The target was the Integrase SAM-like N-terminal domain-containing protein from Gammaproteobacteria.

Target sequence: MITEKINKKPIIAEMREVMRRMNYAYKTENTYCDWVKRFIKFSGMKDRSELFEDSESKVETFLTDLTVRQNVAASTQNQAFNALVFLYKPKSKNRTTQPKKYQSKS

Starting nanobody, numbered sequentially along the chain: EVQLVESGGGLVQAGGSLRLFCAASGFTVSDYWMAWLRQAPGKRREWVALITTKGNTFYADSVKDRFTISRDNAKNTVSLQMNSLKPEDTAIYFCARIRNMQPDLWGQGTQVTVSS

Here is the predicted structure of the unmutated complex.
Amino acid sequence: MITEKINKKPIIAEMREVMRRMNYAYKTENTYCDWVKRFIKFSGMKDRSELFEDSESKVETFLTDLTVRQNVAASTQNQAFNALVFLYKPKSKNRTTQPKKYQSKS
Amino acid sequence: EVQLVESGGGLVQAGGSLRLFCAASGFTVSDYWMAWLRQAPGKRREWVALITTKGNTFYADSVKDRFTISRDNAKNTVSLQMNSLKPEDTAIYFCARIRNMQPDLWGQGTQVTVSS
């Protein structure tokens, strides 16, 4: 649907902008962005389009690695999951259709 | 034709319990990630609980330890056990099929109202 043609803005910077607009706490913002960075690195993704290739498999493999290989607590894994849910939420309201002012036409 | 039908909603007092059911037709629930979403009046739809094809479960922080998602492959259903309900749990609850980490199918929803 929306094309990510030549978007120079990093995914992380975009995420921070959205989270600030939605009034997330700074600690939550940093935590979510750190999880997303780790997920991108773990999955070896180099291109934004790769987020939508085998998404479920990439996410579950990453989360499983956290518990099986890194021995993180279930609460930590759930925190990672929440960050990834935020990452994949549609961003259309975010900036593709911005109602900047009232429309008073008839 | 593929569809999801939610049921089991109703009025319950705070501290009470309720179990929601989701019946799927036209596809096999165990082939997809399945989720429960909810939407309160005037609020954005939010995820509540999710079960993967491998049976792993995940929960939103607001419902963790109170809600349990489960799947019955023989009946092709997904359910949500909701305990220790609070007034802020009042919402329309939707069962959803997940594809590409996003809902691509959901039903009409079932109303849950928690009174104080």

All structures and mutational effects described here were predicted by computation, and none was measured.

## Step 1: Positions 99 and 100

Mutating Arg99 to Gly and Asn100 to Pro, both in the binder's CDR3, cost predicted affinity. Arg99 had only grazed target Glu56, while Asn100 had made a backbone hydrogen bond to it. The variant could not be placed reliably on the target. Proline lacks an amide hydrogen and glycine loosens a loop, so either could have disturbed this backbone contact.

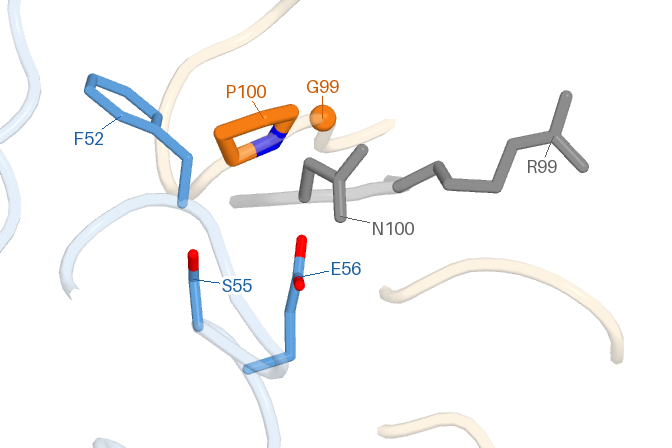
Arg99 to Gly and Asn100 to Pro near target Phe52, Ser55 and Glu56, with old side chains gray, new ones orange and target residues blue. These views use one predicted model apiece and draw its polar contacts as dashes; some don't hold up in repeat predictions, and the text doesn't count them.

## Step 2: Positions 33 and 99

Against the incumbent, still the starting design, the variant with Trp33 to Arg and Arg99 to Tyr lost on predicted affinity. In CDR1, Trp33 had lain against target Glu56, Val59 and Glu60. In a different pose, Arg33 formed a salt bridge with Glu60 and a hydrogen bond to Thr64, while Tyr99 brushed target Lys105. Pairing charges may have been poor compensation for losing a broad aromatic surface.

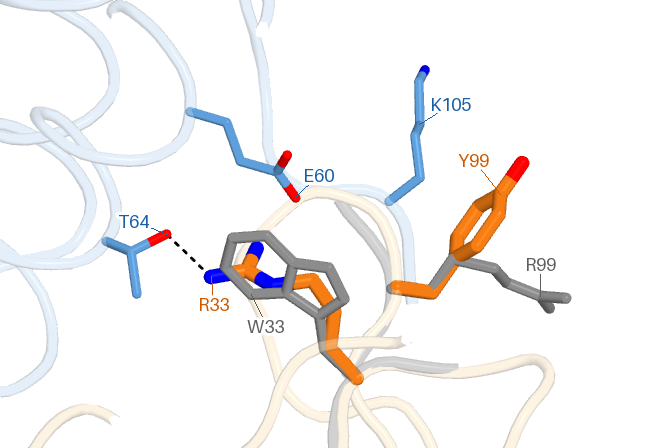
Trp33 to Arg and Arg99 to Tyr with target Glu60, Thr64 and Lys105, the old binder superimposed on the new pose.

## Step 3: Positions 56 and 100

Changing Asn56 to Arg and Asn100 to Tyr was predicted to be neutral for binding. In CDR2, Arg56 traded a hydrogen bond to target Glu60 for packing on Leu63 and bonds to Thr64, Thr67 and Gln77. Tyr100 kept the backbone bond and reached target Phe52 and Pro99. However, the pose shifted and binder Trp47, Phe58 and Met101 each lost some packing, perhaps cancelling the gains.

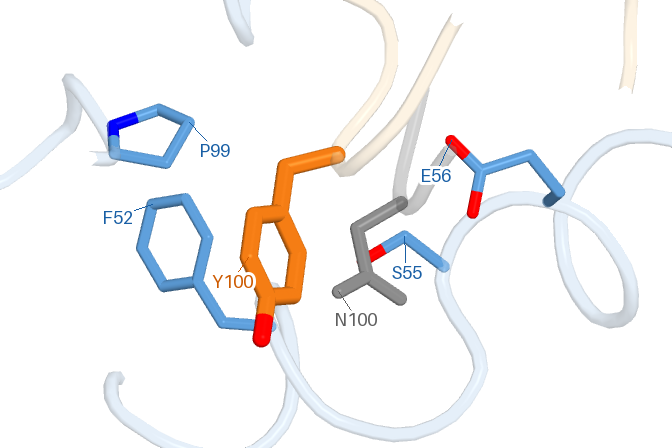
Asn100 to Tyr beside target Phe52, Ser55, Glu56 and Pro99.

## Step 4: Positions 33, 98 and 100

With Trp33 to Arg, Ile98 to Leu and Asn100 to Arg, predicted affinity probably fell. Arg33 again paired with target Glu60 in place of tryptophan's packing. Positions 98 and 100 lost their contacts with target Glu56, and in the shifted pose binder Thr52 left Glu60. The salt bridge apparently did not cover these losses.

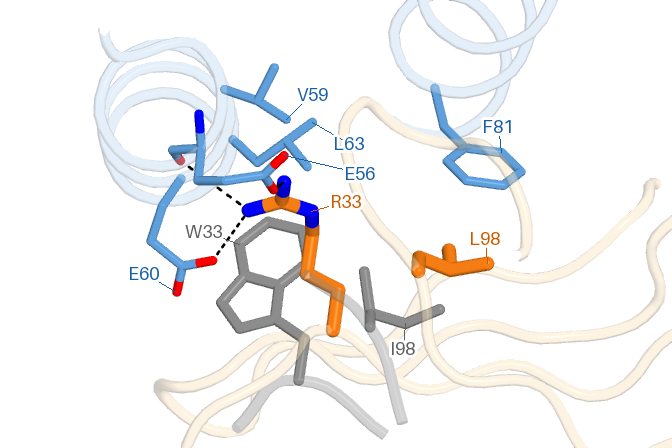
Trp33 to Arg and Ile98 to Leu near target Glu56, Val59, Glu60 and Phe81.

## Step 5: Position 58

The Phe58 to His variant tied with the incumbent on predicted affinity. This CDR2 phenylalanine had covered target Leu63, Gln77 and Phe81, whereas the smaller, more polar histidine retained only Phe81. New contacts elsewhere, including binder Gln102 against target Tyr88, may have made up the difference.

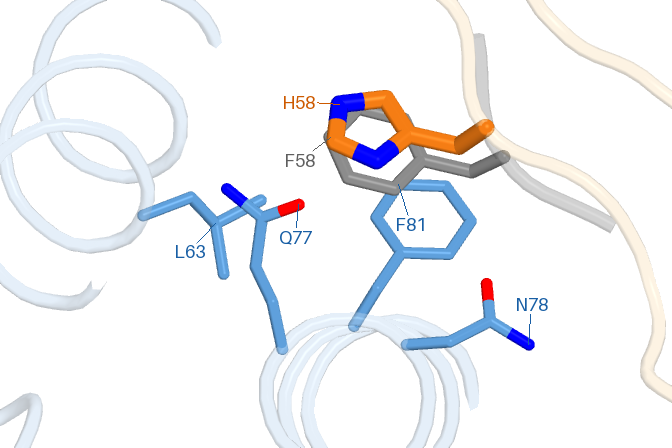
Phe58 to His among target Leu63, Gln77, Asn78 and Phe81.

## Step 6: Positions 58, 59 and 101

Combining Phe58 to Leu, Tyr59 to His and Met101 to Ser was predicted to be strongly destabilizing for binding. No dependable pose emerged. Tyr59 had bonded to target Asn78 through its backbone, and Met101 in CDR3 had nestled among target Ser55, Glu56, Val59 and Tyr88. Serine is too short and polar to fill that space, a plausible cause, although the loss of the Phe58 ring or the change at 59 could also have contributed.

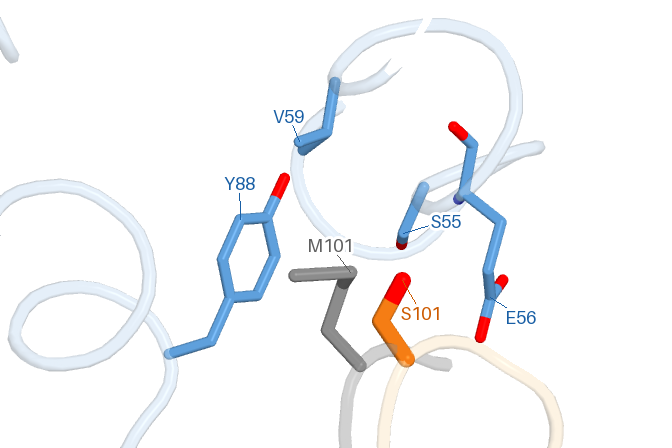
Met101 to Ser, superimposed on the earlier pose, with target Ser55, Glu56, Val59 and Tyr88.

## Step 7: Position 56

As a result of Asn56 to Gly, predicted affinity was neither gained nor lost. The hydrogen bond to target Glu60 disappeared, and glycine made no lasting contact. That bond was apparently dispensable, as often happens when water can satisfy the same polar groups.

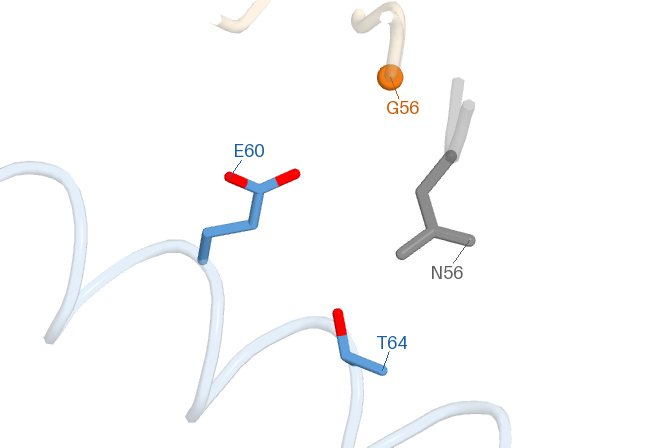
Asn56 to Gly near target Glu60 and Thr64.

## Step 8: Positions 33 and 56

The variant with Trp33 to Tyr and Asn56 to Arg fell far behind the incumbent on predicted affinity. Both original residues had touched target Glu60, but the variant had no trustworthy pose from which to read new contacts. Arg56 had been tolerated in step 3, so suspicion fell on Tyr33 or the pairing. An aromatic ring at 33 was evidently no guarantee.

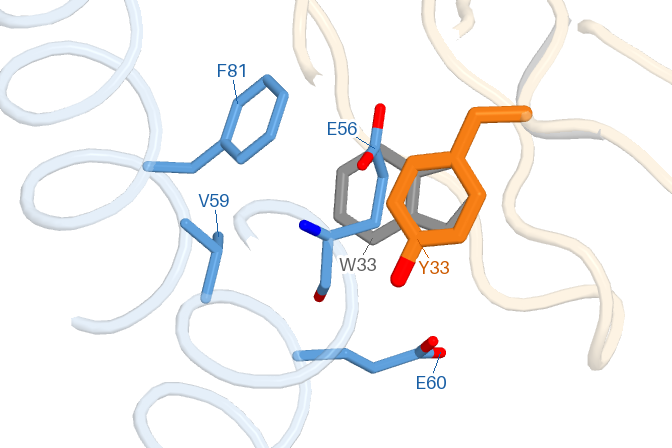
Trp33 to Tyr, superimposed on the earlier pose, with target Glu56, Val59, Glu60 and Phe81.

## Step 9: Position 56

The single mutation Asn56 to Met was predicted to stabilize binding, and it became part of the incumbent. Methionine replaced the hydrogen bond to target Glu60 with packing against Glu60 and Leu63. Meanwhile, binder Trp33, Thr53 and the Lys54 backbone gained hydrogen bonds to Glu60. Removing the asparagine had not been enough in step 7, and Arg56 had reached Leu63 without net gain in step 3. The benefit therefore seemed to come from a flexible, uncharged side chain that covered Leu63 while its neighbours engaged the carboxylate.

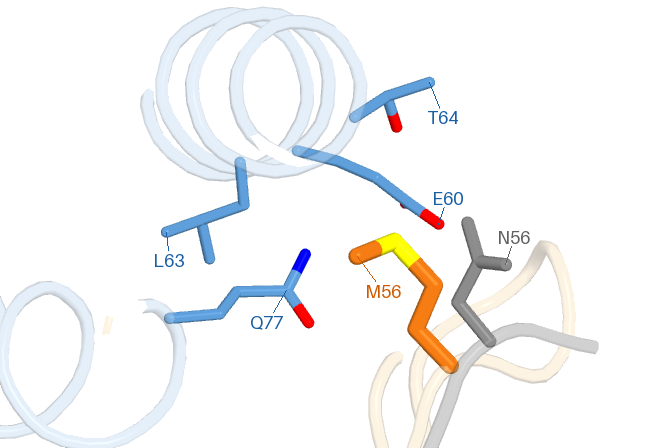
Asn56 to Met among target Glu60, Leu63, Thr64 and Gln77.

## Step 10: Position 53

Mutating Thr53 to Leu lowered predicted affinity relative to the Met56 incumbent. The CDR2 threonine had hydrogen-bonded to target Glu60, which leucine merely skimmed. With no hydroxyl to offer the carboxylate and little packing in return, leucine appeared to remove a useful bond.

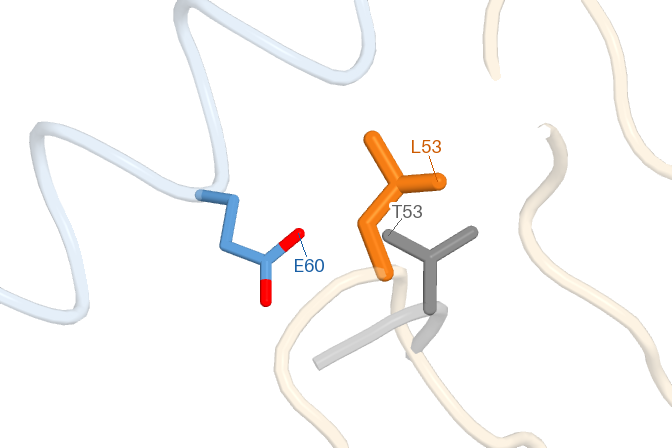
Thr53 to Leu beside target Glu60.

## Step 11: Positions 33, 59 and 105

Against the incumbent, the variant with Trp33 to Arg, Tyr59 to Phe and Leu105 to Ala lost heavily on predicted affinity. Arg33 formed salt bridges with target Glu56 and Glu60, but binder Thr52 and Lys54 lost their hydrogen bonds to Glu60, suggesting competition for the carboxylate. Phe59 preserved the backbone bond to target Asn78. In CDR3, Ala105 gave up leucine's packing on target Tyr102, another possible cost.

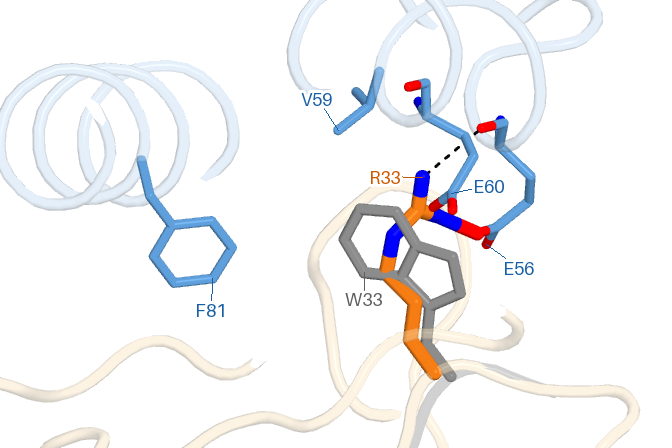
Trp33 to Arg with target Glu56, Val59, Glu60 and Phe81.

## Step 12: Positions 58, 98 and 102

Together, Phe58 to Trp, Ile98 to Lys and Gln102 to Tyr were predicted to destabilize binding severely. Trp58 met the same target residues as phenylalanine, and position 98 remained peripheral. Binder Tyr102 lost glutamine's hydrogen bond to the target Tyr88 backbone and rested on Lys89 and Pro90. The pose shifted, taking binder Met56 off Glu60. Added bulk may have caused the shift, but the contacts did not explain so large a loss.

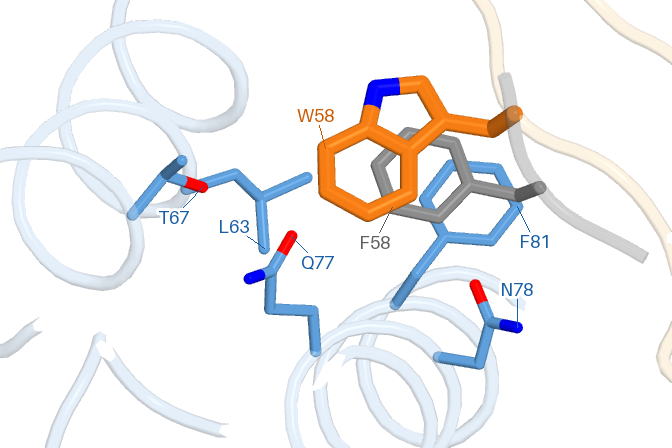
Phe58 to Trp among target Leu63, Thr67, Gln77, Asn78 and Phe81.

## Step 13: Positions 59, 99 and 100

After Tyr59 to Arg, Arg99 to Tyr and Asn100 to Asp, predicted affinity was essentially unchanged. The Arg59 backbone bonded to target Asn82 as well as Asn78, and position 99 stayed marginal. Asp100 kept the backbone bond to target Glu56 but placed a like charge beside it. Any repulsion may have been offset by new packing of binder Trp33 and Trp47 on target Phe81 and Val85, respectively.

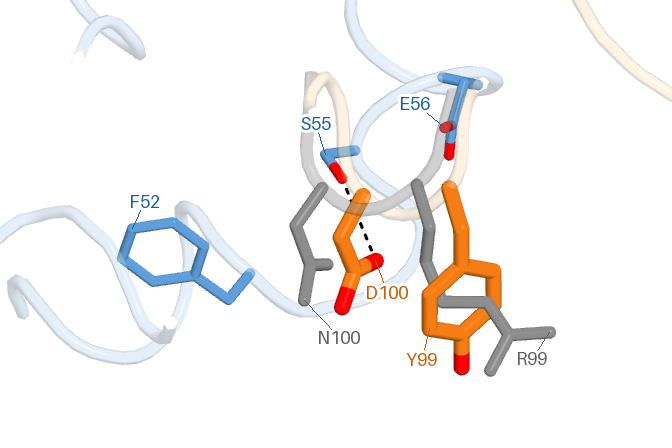
Asn100 to Asp and Arg99 to Tyr near target Phe52, Ser55 and Glu56.

## Step 14: Positions 33, 99 and 102

The variant with Trp33 to Phe, Arg99 to Trp and Gln102 to Met beat the incumbent on predicted affinity and replaced it. Phe33 still lay against target Glu56 and Glu60, though it gave up the Val59 contact and the hydrogen bond. Trp99 hardly touched the target, and Met102 kept the packing on target Pro90 without glutamine's hydrogen bond.

The new contacts arose elsewhere, with binder Trp47, Asn100 and Met101 reaching target Val85, Phe52 and Phe81, respectively. A compact, wholly nonpolar ring at 33 may have let the surfaces settle together, but none of the three mutations was tested alone.

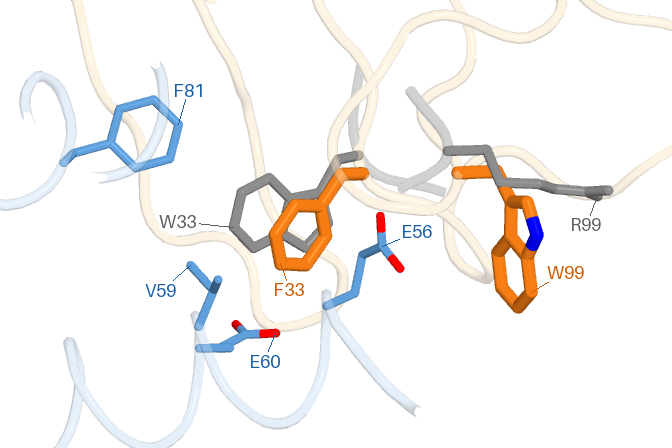
Trp33 to Phe and Arg99 to Trp with target Glu56, Val59, Glu60 and Phe81.

## Step 15: Positions 33 and 101

Changing Phe33 to Lys and Met101 to Gly was predicted to be highly destabilizing for binding. The variant yielded no credible pose. It lacked both the ring against target Glu56 and Glu60 and the methionine lodged among Glu56, Val59, Phe81 and Tyr88. The result echoed earlier losses with a positive charge at 33 or a small residue at 101, without separating the two.

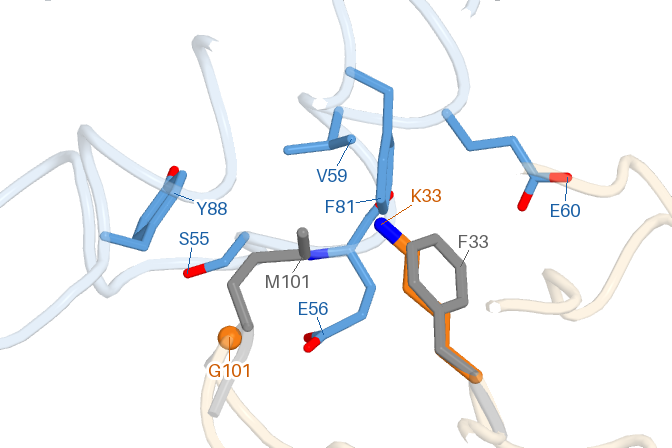
Phe33 to Lys and Met101 to Gly, superimposed on the earlier pose, with target Glu56, Val59, Glu60, Phe81 and Tyr88.

## Step 16: Positions 59 and 104

As a result of Tyr59 to Phe and Asp104 to Tyr, predicted affinity rose, and both mutations were kept. The Phe59 backbone bonded to target Asn82 in addition to Asn78. In CDR3, Asp104 had made no persistent contact, whereas Tyr104 lay against target Pro99. Aromatic rings pair well with proline, making this a plausible source of the gain, though Phe59 may have shared in it.

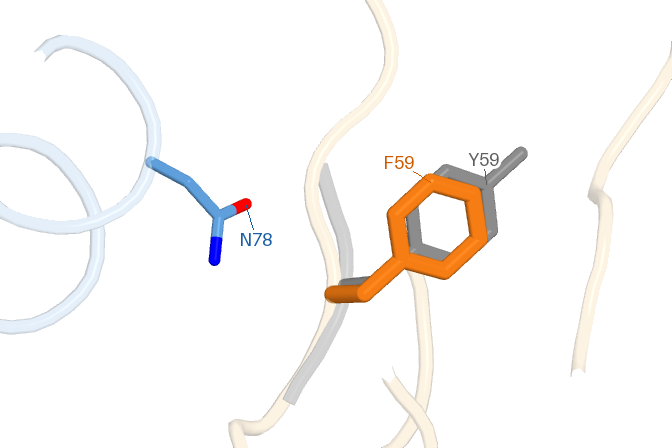
Tyr59 to Phe beside target Asn78.

## What the target wanted

The best design carried Phe33, Met56, Phe59, Trp99, Met102 and Tyr104. It had a confidently modelled interface and far better predicted binding than the starting nanobody.

Final sequence: EVQLVESGGGLVQAGGSLRLFCAASGFTVSDYFMAWLRQAPGKRREWVALITTKGMTFFADSVKDRFTISRDNAKNTVSLQMNSLKPEDTAIYFCARIWNMMPYLWGQGTQVTVSS

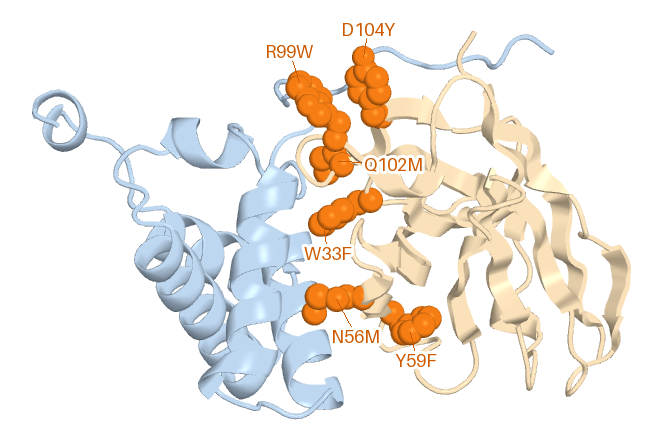
The final complex, with the target pale blue, the binder pale orange and side chains differing from the start as orange spheres.

The predictions favored nonpolar cover for the target's helices. Binder Trp47, Leu50, Phe58 and Met101 converged on target Phe81, with Met101 also reaching Val59 and Tyr88, while Met56 covered Leu63. Along the target's loops, binder Met102, Tyr104 and Trp106 met Pro90, Pro99 and Tyr102, respectively.

At the acidic patch of target Glu56 and Glu60, the predictions favored phenylalanine at binder position 33 and neutral hydrogen-bond donors nearby. Binder Thr52, Thr53 and the Lys54 backbone served Glu60, and the backbone at 100 and 101 served Glu56. Positions 59 and 100 bonded largely through the main chain and tolerated several side chains.

The clearest thing to avoid was leucine in place of Thr53. Arginine, lysine or tyrosine at 33, a small residue at 101, proline at 100, and leucine or tryptophan at 58 also appeared only in variants predicted to bind more weakly, though always alongside other mutations.